The starting design is an 85-residue minibinder against an SCP domain-containing protein from Volvocaceae.

Target sequence: MAPGCADVSAALDKHNFYRTRHQAPSMTWSSTLQASAQAWANTLASEGCGLRHSGAGENLYAASTSGSSITANCTSATTAWYNEVAAYKFTDTPWTDNQPFSKIGHFTQVVWKASVQLGCGAATATTYSGWKCVAIACHYSPPGNLAYDSSFYANVLPPLARVVM

Starting binder sequence: MRTFTFYTPNGSLLYLTVEDDGDITIAGPAEEFQEFMKDIFDIGKLVKPANESSRELIEEILSRSKRIKAVYEDEDGNIVSYFKK

Modelled complex:
Amino acid sequence: MAPGCADVSAALDKHNFYRTRHQAPSMTWSSTLQASAQAWANTLASEGCGLRHSGAGENLYAASTSGSSITANCTSATTAWYNEVAAYKFTDTPWTDNQPFSKIGHFTQVVWKASVQLGCGAATATTYSGWKCVAIACHYSPPGNLAYDSSFYANVLPPLARVVM
Amino acid sequence: MRTFTFYTPNGSLLYLTVEDDGDITIAGPAEEFQEFMKDIFDIGKLVKPANESSRELIEEILSRSKRIKAVYEDEDGNIVSYFKK
Repeated sequence: MAPGCADVSAALDKHNFYRTRHQAPSMTWSSTLQASAQAWANTLASEGCGLRHSGAGENLYAASTSGSSITANCTSATTAWYNEVAAYKFTDTPWTDNQPFSKIGHFTQVVWKASVQLGCGAATATTYSGWKCVAIACHYSPPGNLAYDSSFYANVLPPLARVVM
Repeated sequence: MRTFTFYTPNGSLLYLTVEDDGDITIAGPAEEFQEFMKDIFDIGKLVKPANESSRELIEEILSRSKRIKAVYEDEDGNIVSYFKK
């Protein structure tokens, strides 16, 4: 019940790639955060991979398949969280202007400037219907997403311009 | 394989992938994930071989889901959907 992320190094690197794009310092991996994220992922998997938060500074992701197996791909989770950037409005009052928070709150935690440590965990299970599922959690410290315009303005910076892909 | 992006009423993302063998994977960060899964738990057995049209698969999901409000294709071919109330 307790396989971790298959791709820890890549998950950190993916976070830091996006953070550089958004002018946030690179994070370092924390085994303490990894342990807390793993414990929560284990709990979510034991409940059938539904998503409910354990606390602040947390991004969650689930996948379920009718196939025979599923992989704990924490870089896929990171990409899915970041993809919310497409809906984010970079304004002077970003908390006010980006409602509902569920639309963008995973992206903002990924790039939250003040968050400096990351740890992720993942766990698989079989659901009631016989599908295989994985729950993935990442924990961030200090926690991001402080619900104020000033906090979002200071911590969620616009992306650097891309010249060529 | 084909991947469709679904948007929940809260604006969150869900991805649905139909594998070449007809298996379905649903993934994403949306809090509505478990509610969506409850609506479609048996779809894997009802979704036919991989050569079925994407439209037919979406229509089957809509017919079985209590939470998906609508599915549209925009002018660029992107799938937009909302959970049913």

All structures and outcomes here are computed rather than measured, so real binding may differ.

The binder lays its third strand alongside a target strand, with Ile24, Ile26 and Gly28 forming backbone hydrogen bonds to target Ser66, Ser64 and Ala62, respectively. In the following loop, binder Pro29 rests against target Trp81 and His106. The binder's first helix sets Phe33 over target Ala62 through Ser64, Met37 against target Ser64 and Trp131, and Phe41 against target Ser129. Its second strand reaches target Asn83 and Ser102. Every swap is made in the binder and compared with the running best, initially this design.

## Trial 1: Positions 74 and 81

The pair p.Asp74Asn + p.Ser81Tyr is computed to be about neutral and is not kept. These positions lie on the binder's fifth and sixth strands, and neither holds a lasting contact with the target before or after. Removing a charge and adding a ring here apparently leave the interface undisturbed.

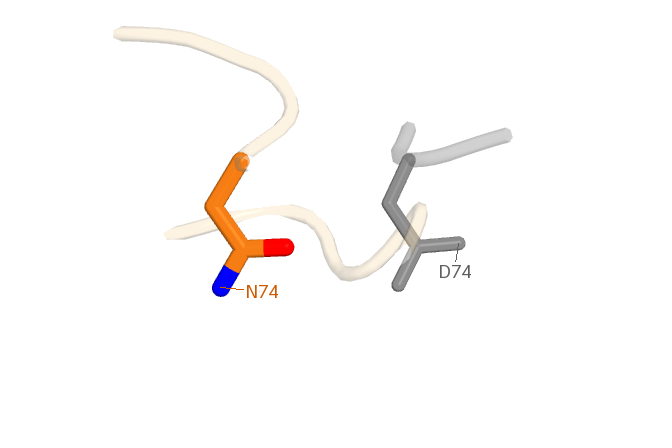
The site of p.Asp74Asn, with the old side chain gray and the new one orange; target residues, blue in close-ups, are too distant to appear here. Throughout, dashed lines are the polar contacts of just the one model drawn; the discussion ignores those that don't recur across predictions.

## Trial 2: Positions 11 and 33

Together, p.Gly11Val + p.Phe33Met are computed to be unfavorable, so the starting design stays. On the second strand, Val11 leans on target Lys103, which glycine only grazed, but neighboring binder Ser12 loses its hydrogen bond to the backbone of target Ser102. In the helix, Met33 retains target Ala62 while giving up Ala63 and Ser64. A branched residue may strain a backbone suited to glycine, though this trial alone cannot separate the swaps.

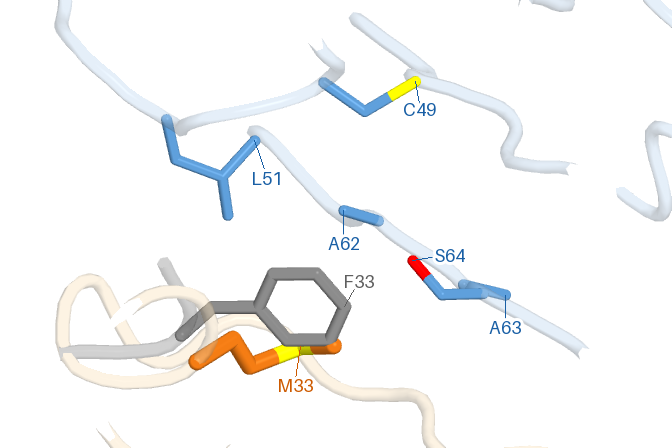
The p.Phe33Met swap beside target Cys49, Leu51, Ala62, Ala63 and Ser64.

## Trial 3: Positions 12 and 41

The combination p.Ser12Gln + p.Phe41Glu is computed to be favorable and becomes the running best. Binder Gln12 preserves the hydrogen bond to the backbone of target Ser102 and adds packing against that residue. Where Phe41 simply rested on target Ser129, Glu41 hydrogen-bonds to target Thr127 and Ser129 and lies against Ser129 and Trp131. A carboxylate plausibly suits these two hydroxyl-bearing residues better than a phenyl ring, although either swap may contribute. Binder Gln34 also gains a hydrogen bond to the backbone of target Glu47.

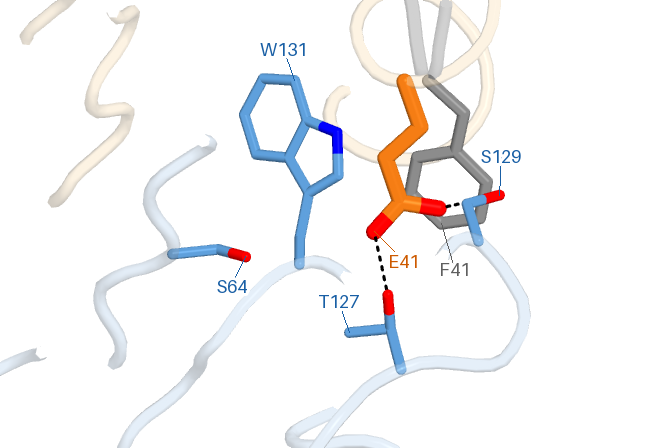
Target Ser64, Thr127, Ser129 and Trp131 around p.Phe41Glu.

## Trial 4: Position 31

In the loop before the binder's first helix, p.Glu31Ile is computed to be unfavorable and is dropped. Isoleucine settles against target Leu51, which glutamate hardly reached, but the running best's contact between binder Ile40 and target Trp131 disappears. The new hydrophobic contact may come at the price of a shifted helix.

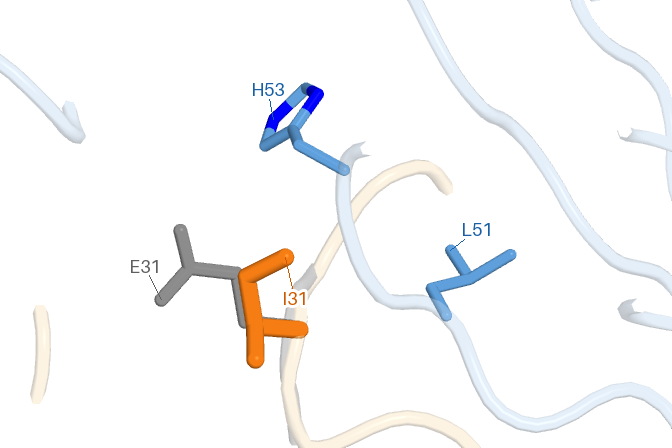
The p.Glu31Ile swap with target Leu51 and His53.

## Trial 5: Position 24

Relative to the running best, p.Ile24Tyr is computed to be unfavorable and is not adopted. This third-strand position keeps its backbone hydrogen bonds to target Thr65 and Ser66 and still meets Trp131, while binder Ile40 loses contact with that tryptophan. The rigid, bulky ring may fit this corner poorly, but its own contacts show no clear defect.

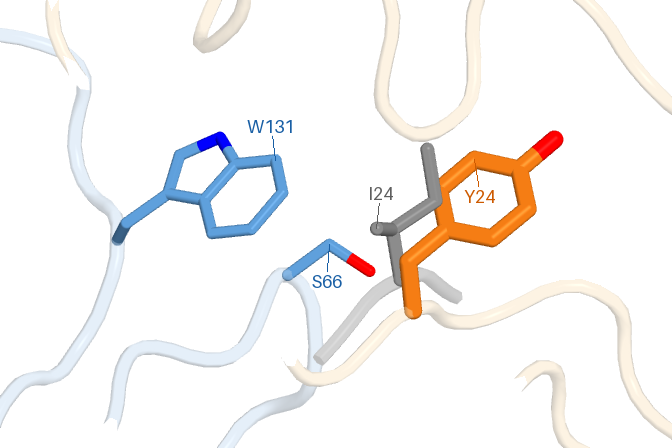
Target Ser66 and Trp131 next to p.Ile24Tyr.

## Trial 6: Positions 33 and 40

Two helix swaps, p.Phe33Tyr + p.Ile40Thr, are computed to be unfavorable and are set aside. Binder Tyr33 adds hydrogen bonds to the backbone of target Ala63 and Ser64 and to the Ser64 side chain, and Thr40 still touches target Trp131. However, binder Gln34 loses its bond to target Glu47. The added bonds may not repay the cost of taking polar groups out of water.

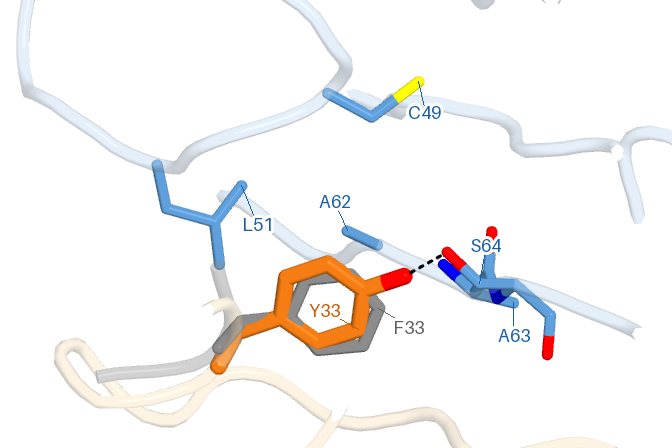
The p.Phe33Tyr swap among target Cys49, Leu51 and Ala62 through Ser64.

## Trial 7: Positions 26 and 33

The effect of p.Ile26Lys + p.Phe33Gln is computed to be roughly neutral, leaving the running best in place. Binder Gln33 gives up the ring's packing and only brushes target Leu51, while Lys26 keeps the strand pairing and reaches target Trp131. Binder Leu13 gains contact with target Glu84, but binder Gln34, Met37 and Ile40 lose their links to target Glu47, Ser64 and Trp131, respectively. The gains may offset a looser helix.

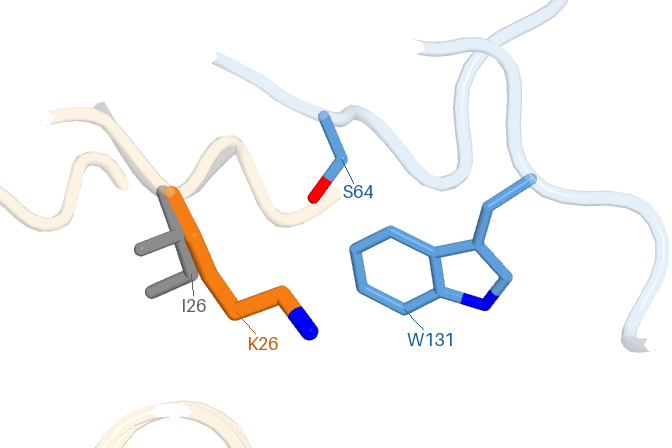
The p.Ile26Lys swap near target Ser64 and Trp131.

## Trial 8: Position 28

The single swap p.Gly28Gln is computed to be strongly unfavorable and is discarded. Binder Gly28 pairs with the backbone of target Ala62, whereas the glutamine variant cannot be placed reliably on the target. Its contacts are therefore unknown, but a reasonable inference is that this closely paired stretch has no room for a long side chain.

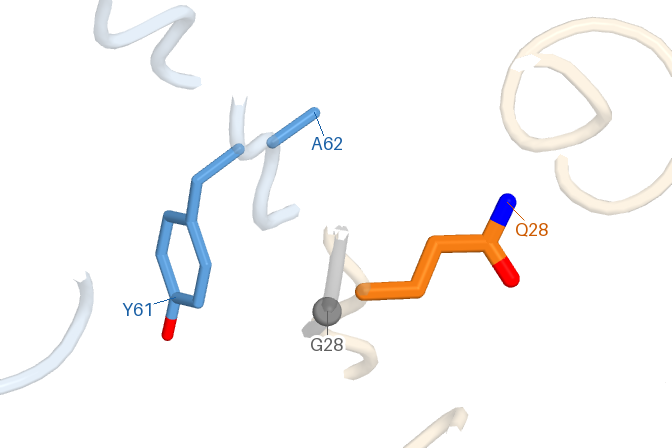
Target Tyr61 and Ala62 alongside p.Gly28Gln.

## Trial 9: Positions 29 and 33

Combining p.Pro29Tyr + p.Phe33Ser is computed to be highly unfavorable, and neither is kept. Binder Tyr29 leaves target Trp81, retains His106, and picks up Leu51, Leu60 and a hydrogen bond to His53. The small Ser33 makes no lasting target contact. Although binder Ile26 now meets target Trp131, binder Thr25, Met37 and Ile40 all lose packing. Removing both a rigid proline and a large hydrophobic side chain probably unsettles the loop and helix.

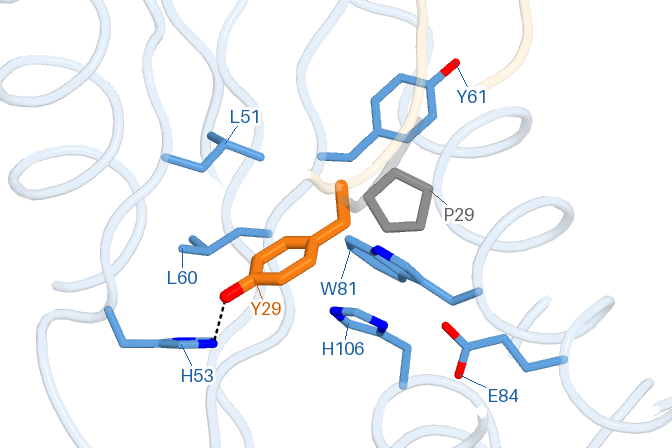
The p.Pro29Tyr swap amid target residues including Leu51, His53, Leu60, Trp81 and His106.

## Trial 10: Position 33

On its own, p.Phe33Met is computed to make little difference and is not carried forward. Methionine holds target Leu51 and Ala62 but releases Ala63 and Ser64, while binder Glu41 gains a hydrogen bond to target Ser64. A flexible hydrophobic chain thus seems an adequate substitute for the ring. This points toward p.Gly11Val as the liability in trial 2, although the background has since changed.

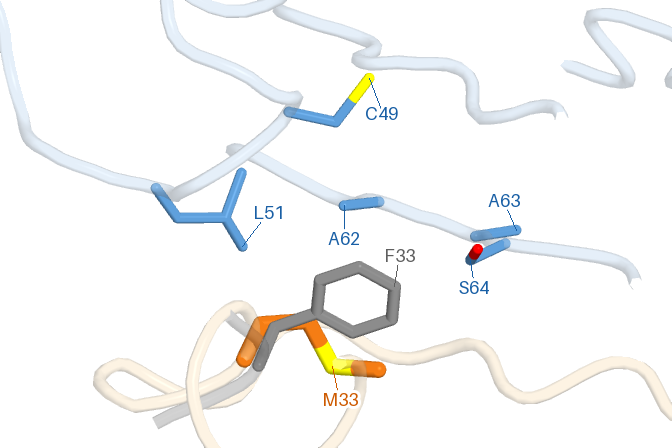
Target Cys49, Leu51 and Ala62 through Ser64 around p.Phe33Met.

## Trial 11: Positions 29 and 34

The swaps p.Pro29Lys + p.Gln34Leu are computed to be unfavorable, and the running best stands. Binder Lys29 keeps proline's partners, adds target Ala80 and forms a salt bridge with target Glu84. Binder Leu34 stays against target Gly50, but its side chain cannot hydrogen-bond to Glu47. Binder Tyr15 also loses its bond to target Asn83, and packing on target Ser64 passes from binder Phe33 to Ile26. The salt bridge apparently fails to cover these losses.

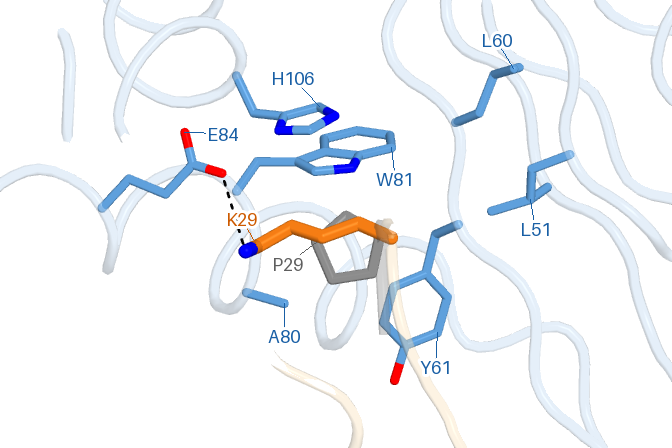
The p.Pro29Lys swap with nearby target residues, including Ala80, Trp81, Glu84 and His106.

## Trial 12: Position 24

With p.Ile24Met, the outcome is computed to be essentially unchanged, so isoleucine stays. Methionine preserves the backbone bonds to target Thr65 and Ser66 and the contact with Trp131. Binder Ile40 parts from that tryptophan, as in trial 5, so this loss alone seems insufficient to explain the tyrosine result. Side-chain shape and flexibility are likelier distinctions.

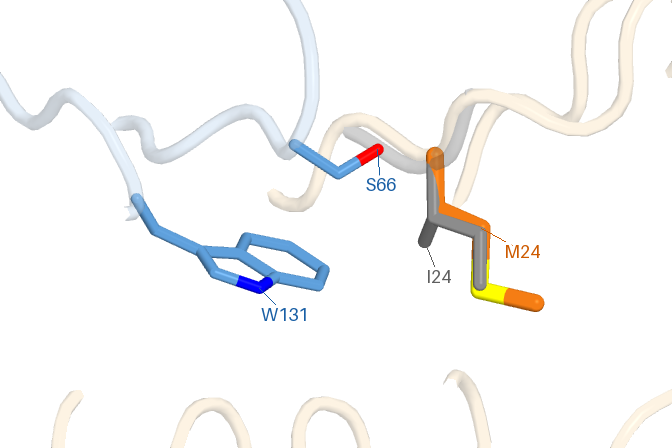
The p.Ile24Met swap beside target Ser66 and Trp131.

## Trial 13: Positions 10 and 41

Introducing p.Asn10Gly + p.Glu41Leu is computed to be unfavorable, and both are dropped. In its loop, binder Gly10 maintains the backbone hydrogen bond to target Ser102. Binder Leu41 still lies against target Ser129 and Trp131 but forfeits the hydrogen bonds to Thr127 and Ser129. This supports a polar role for position 41, though added flexibility from glycine could also matter.

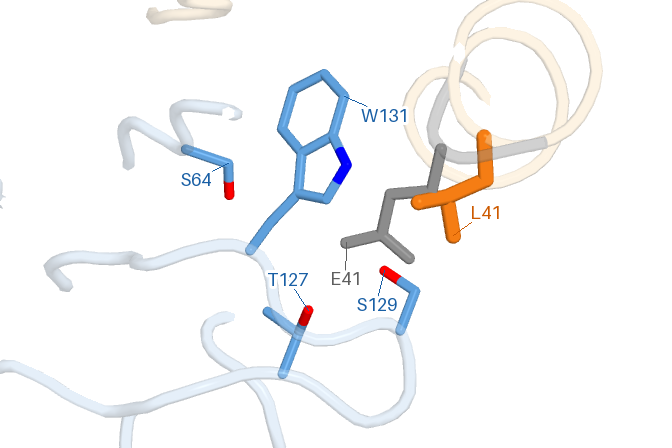
The p.Glu41Leu swap facing target Ser64, Thr127, Ser129 and Trp131.

## Trial 14: Positions 26 and 33

The pair p.Ile26His + p.Phe33Ile is computed to be unfavorable by a wide margin and is rejected. Binder His26 keeps the backbone pairing with target Ser64, while Ile33 covers only target Leu51 and Ala62. Along the binder helix, Gln34 and Glu41 lose their bonds to target Glu47 and Thr127, respectively, and Ile40 leaves target Trp131. Such dispersed losses suggest a poorly seated helix, for which neither swap can be singled out.

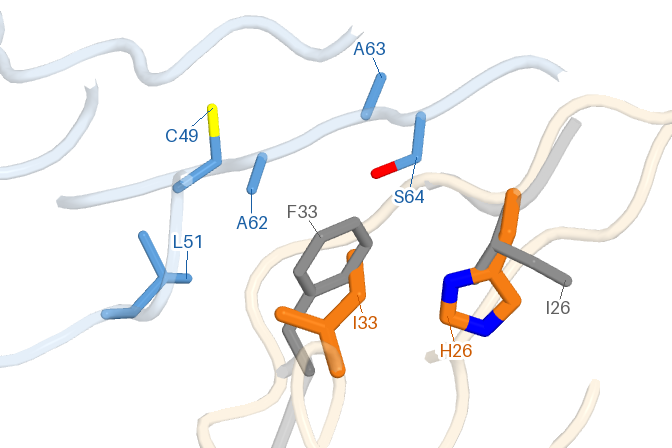
The p.Ile26His + p.Phe33Ile swaps with target Cys49, Leu51 and Ala62 through Ser64.

## Trial 15: Position 48

On the binder's fourth strand, p.Lys48Leu is computed to be favorable and joins the running best. Neither lysine nor leucine holds a steady contact with the target, so the effect appears indirect, perhaps through the binder's own fold. Binder Asp23 and Phe83 gain packing against target Ser66, and binder Asp42 against target Tyr128, while binder Asn10 loses its backbone bond to target Ser102.

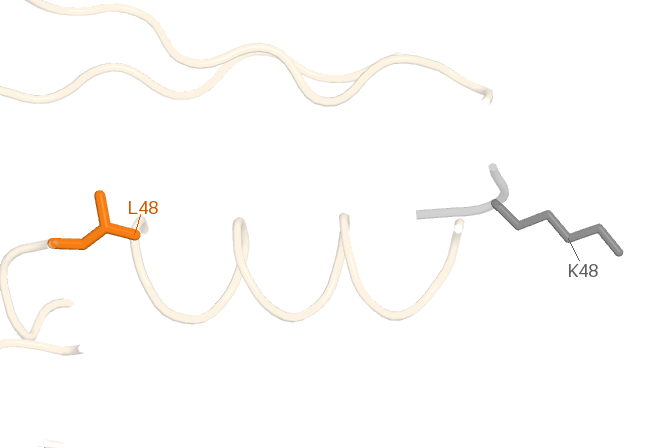
The site of p.Lys48Leu, with the old binder overlaid on the new pose and no target residue close enough to show.

## Trial 16: Positions 36 and 66

The swaps p.Phe36Leu + p.Lys66Arg are computed to be unfavorable and are not retained. Neither binder position, one in the first helix and one in a loop, engages the target steadily before or after. Even so, binder Ile24 and Lys85 lose contact with target Trp131, and binder Phe83 with target Ser66. A change in internal packing may be passed on to the interface.

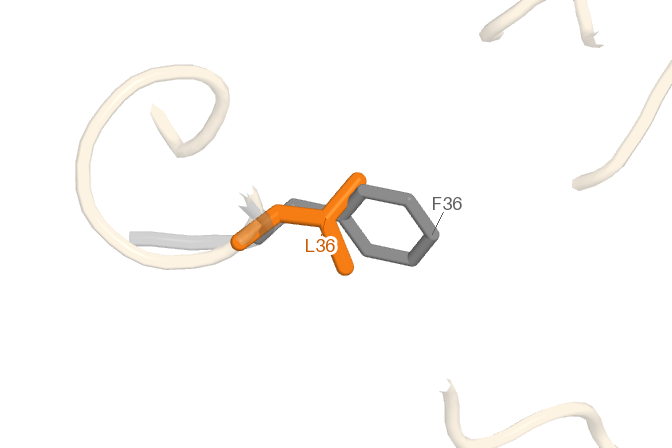
The site of p.Phe36Leu, with no target residue near enough to draw.

## Trial 17: Positions 24 and 30

Applied together, p.Ile24Tyr + p.Ala30Phe are computed to be unfavorable, and the running best is unchanged. Binder Tyr24 keeps its backbone bonds but loses target Trp131, and Phe30 in the loop merely skims target Leu51, as alanine did. Binder Pro29 gains a backbone bond to target His106, while binder Gln12 and Phe83 let go of target Ser102 and Ser66, respectively. The result agrees with trial 5 that tyrosine probably fits poorly here.

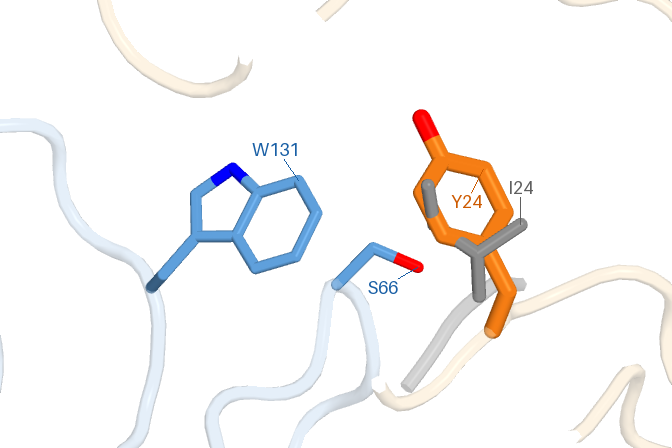
The p.Ile24Tyr swap shown with target Ser66 and Trp131.

## Trial 18: Position 34

The helix swap p.Gln34Glu is computed to be unfavorable, so glutamine remains. Glutamate still rests on target Gly50 but loses the hydrogen bond to the backbone of target Glu47. It lacks glutamine's amide donor and brings a negative charge near an acidic residue, either of which could explain the result. Binder Ile24 and Phe83 also lose their respective contacts with target Trp131 and Ser66.

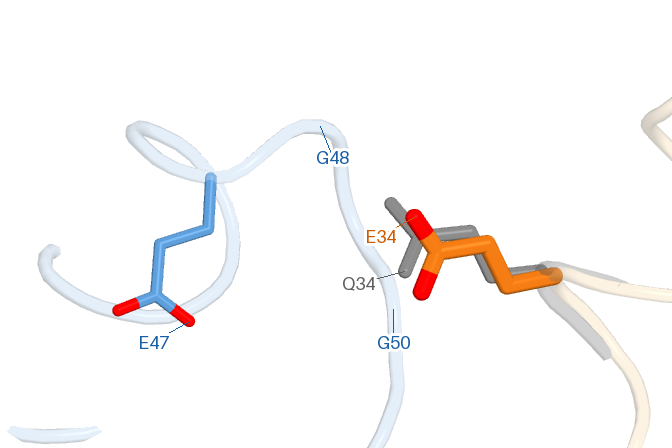
Target Glu47, Gly48 and Gly50 around p.Gln34Glu.

## The resulting design and the target's preferences

The overall best design carries p.Ser12Gln + p.Phe41Glu + p.Lys48Leu. It is computed to be far more favorable than the start, and its interface is predicted with confidence.

Final binder sequence: MRTFTFYTPNGQLLYLTVEDDGDITIAGPAEEFQEFMKDIEDIGKLVLPANESSRELIEEILSRSKRIKAVYEDEDGNIVSYFKK

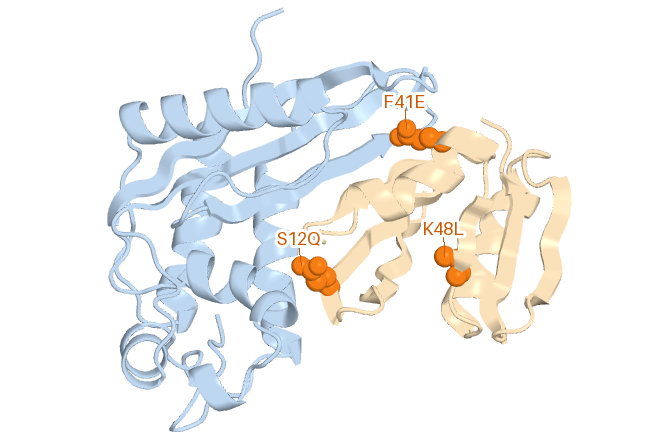
The whole final complex, with the target pale blue, the binder pale orange and the side chains that differ from the start as orange spheres.

The predictions favor a binder that pairs a strand with target Ala62 through Ser66, using the backbone of positions 24, 26 and 28. Glycine is preferred at 28, and isoleucine or methionine at 24, beside target Trp131. Proline at 29 is worth keeping against target Trp81 and His106, although its replacements come only in paired swaps. At binder position 33, phenylalanine or methionine suits the patch around target Ala62, while glutamine is tolerated in combination with Lys26.

Around this core, the favored binder side chains are hydrogen-bonding ones: Gln34 for the backbone of target Glu47 and, on evidence from paired swaps, Glu41 for target Thr127 and Ser129 and Gln12 for target Ser102. Away from the interface, leucine is favored over lysine at 48.

The predictions argue against a long side chain at binder position 28, tyrosine at 24, isoleucine at 31 and losing the amide at 34. They also disfavor several variants that gain a local contact, even a salt bridge, while losing established ones, so each swap is best judged across the whole interface.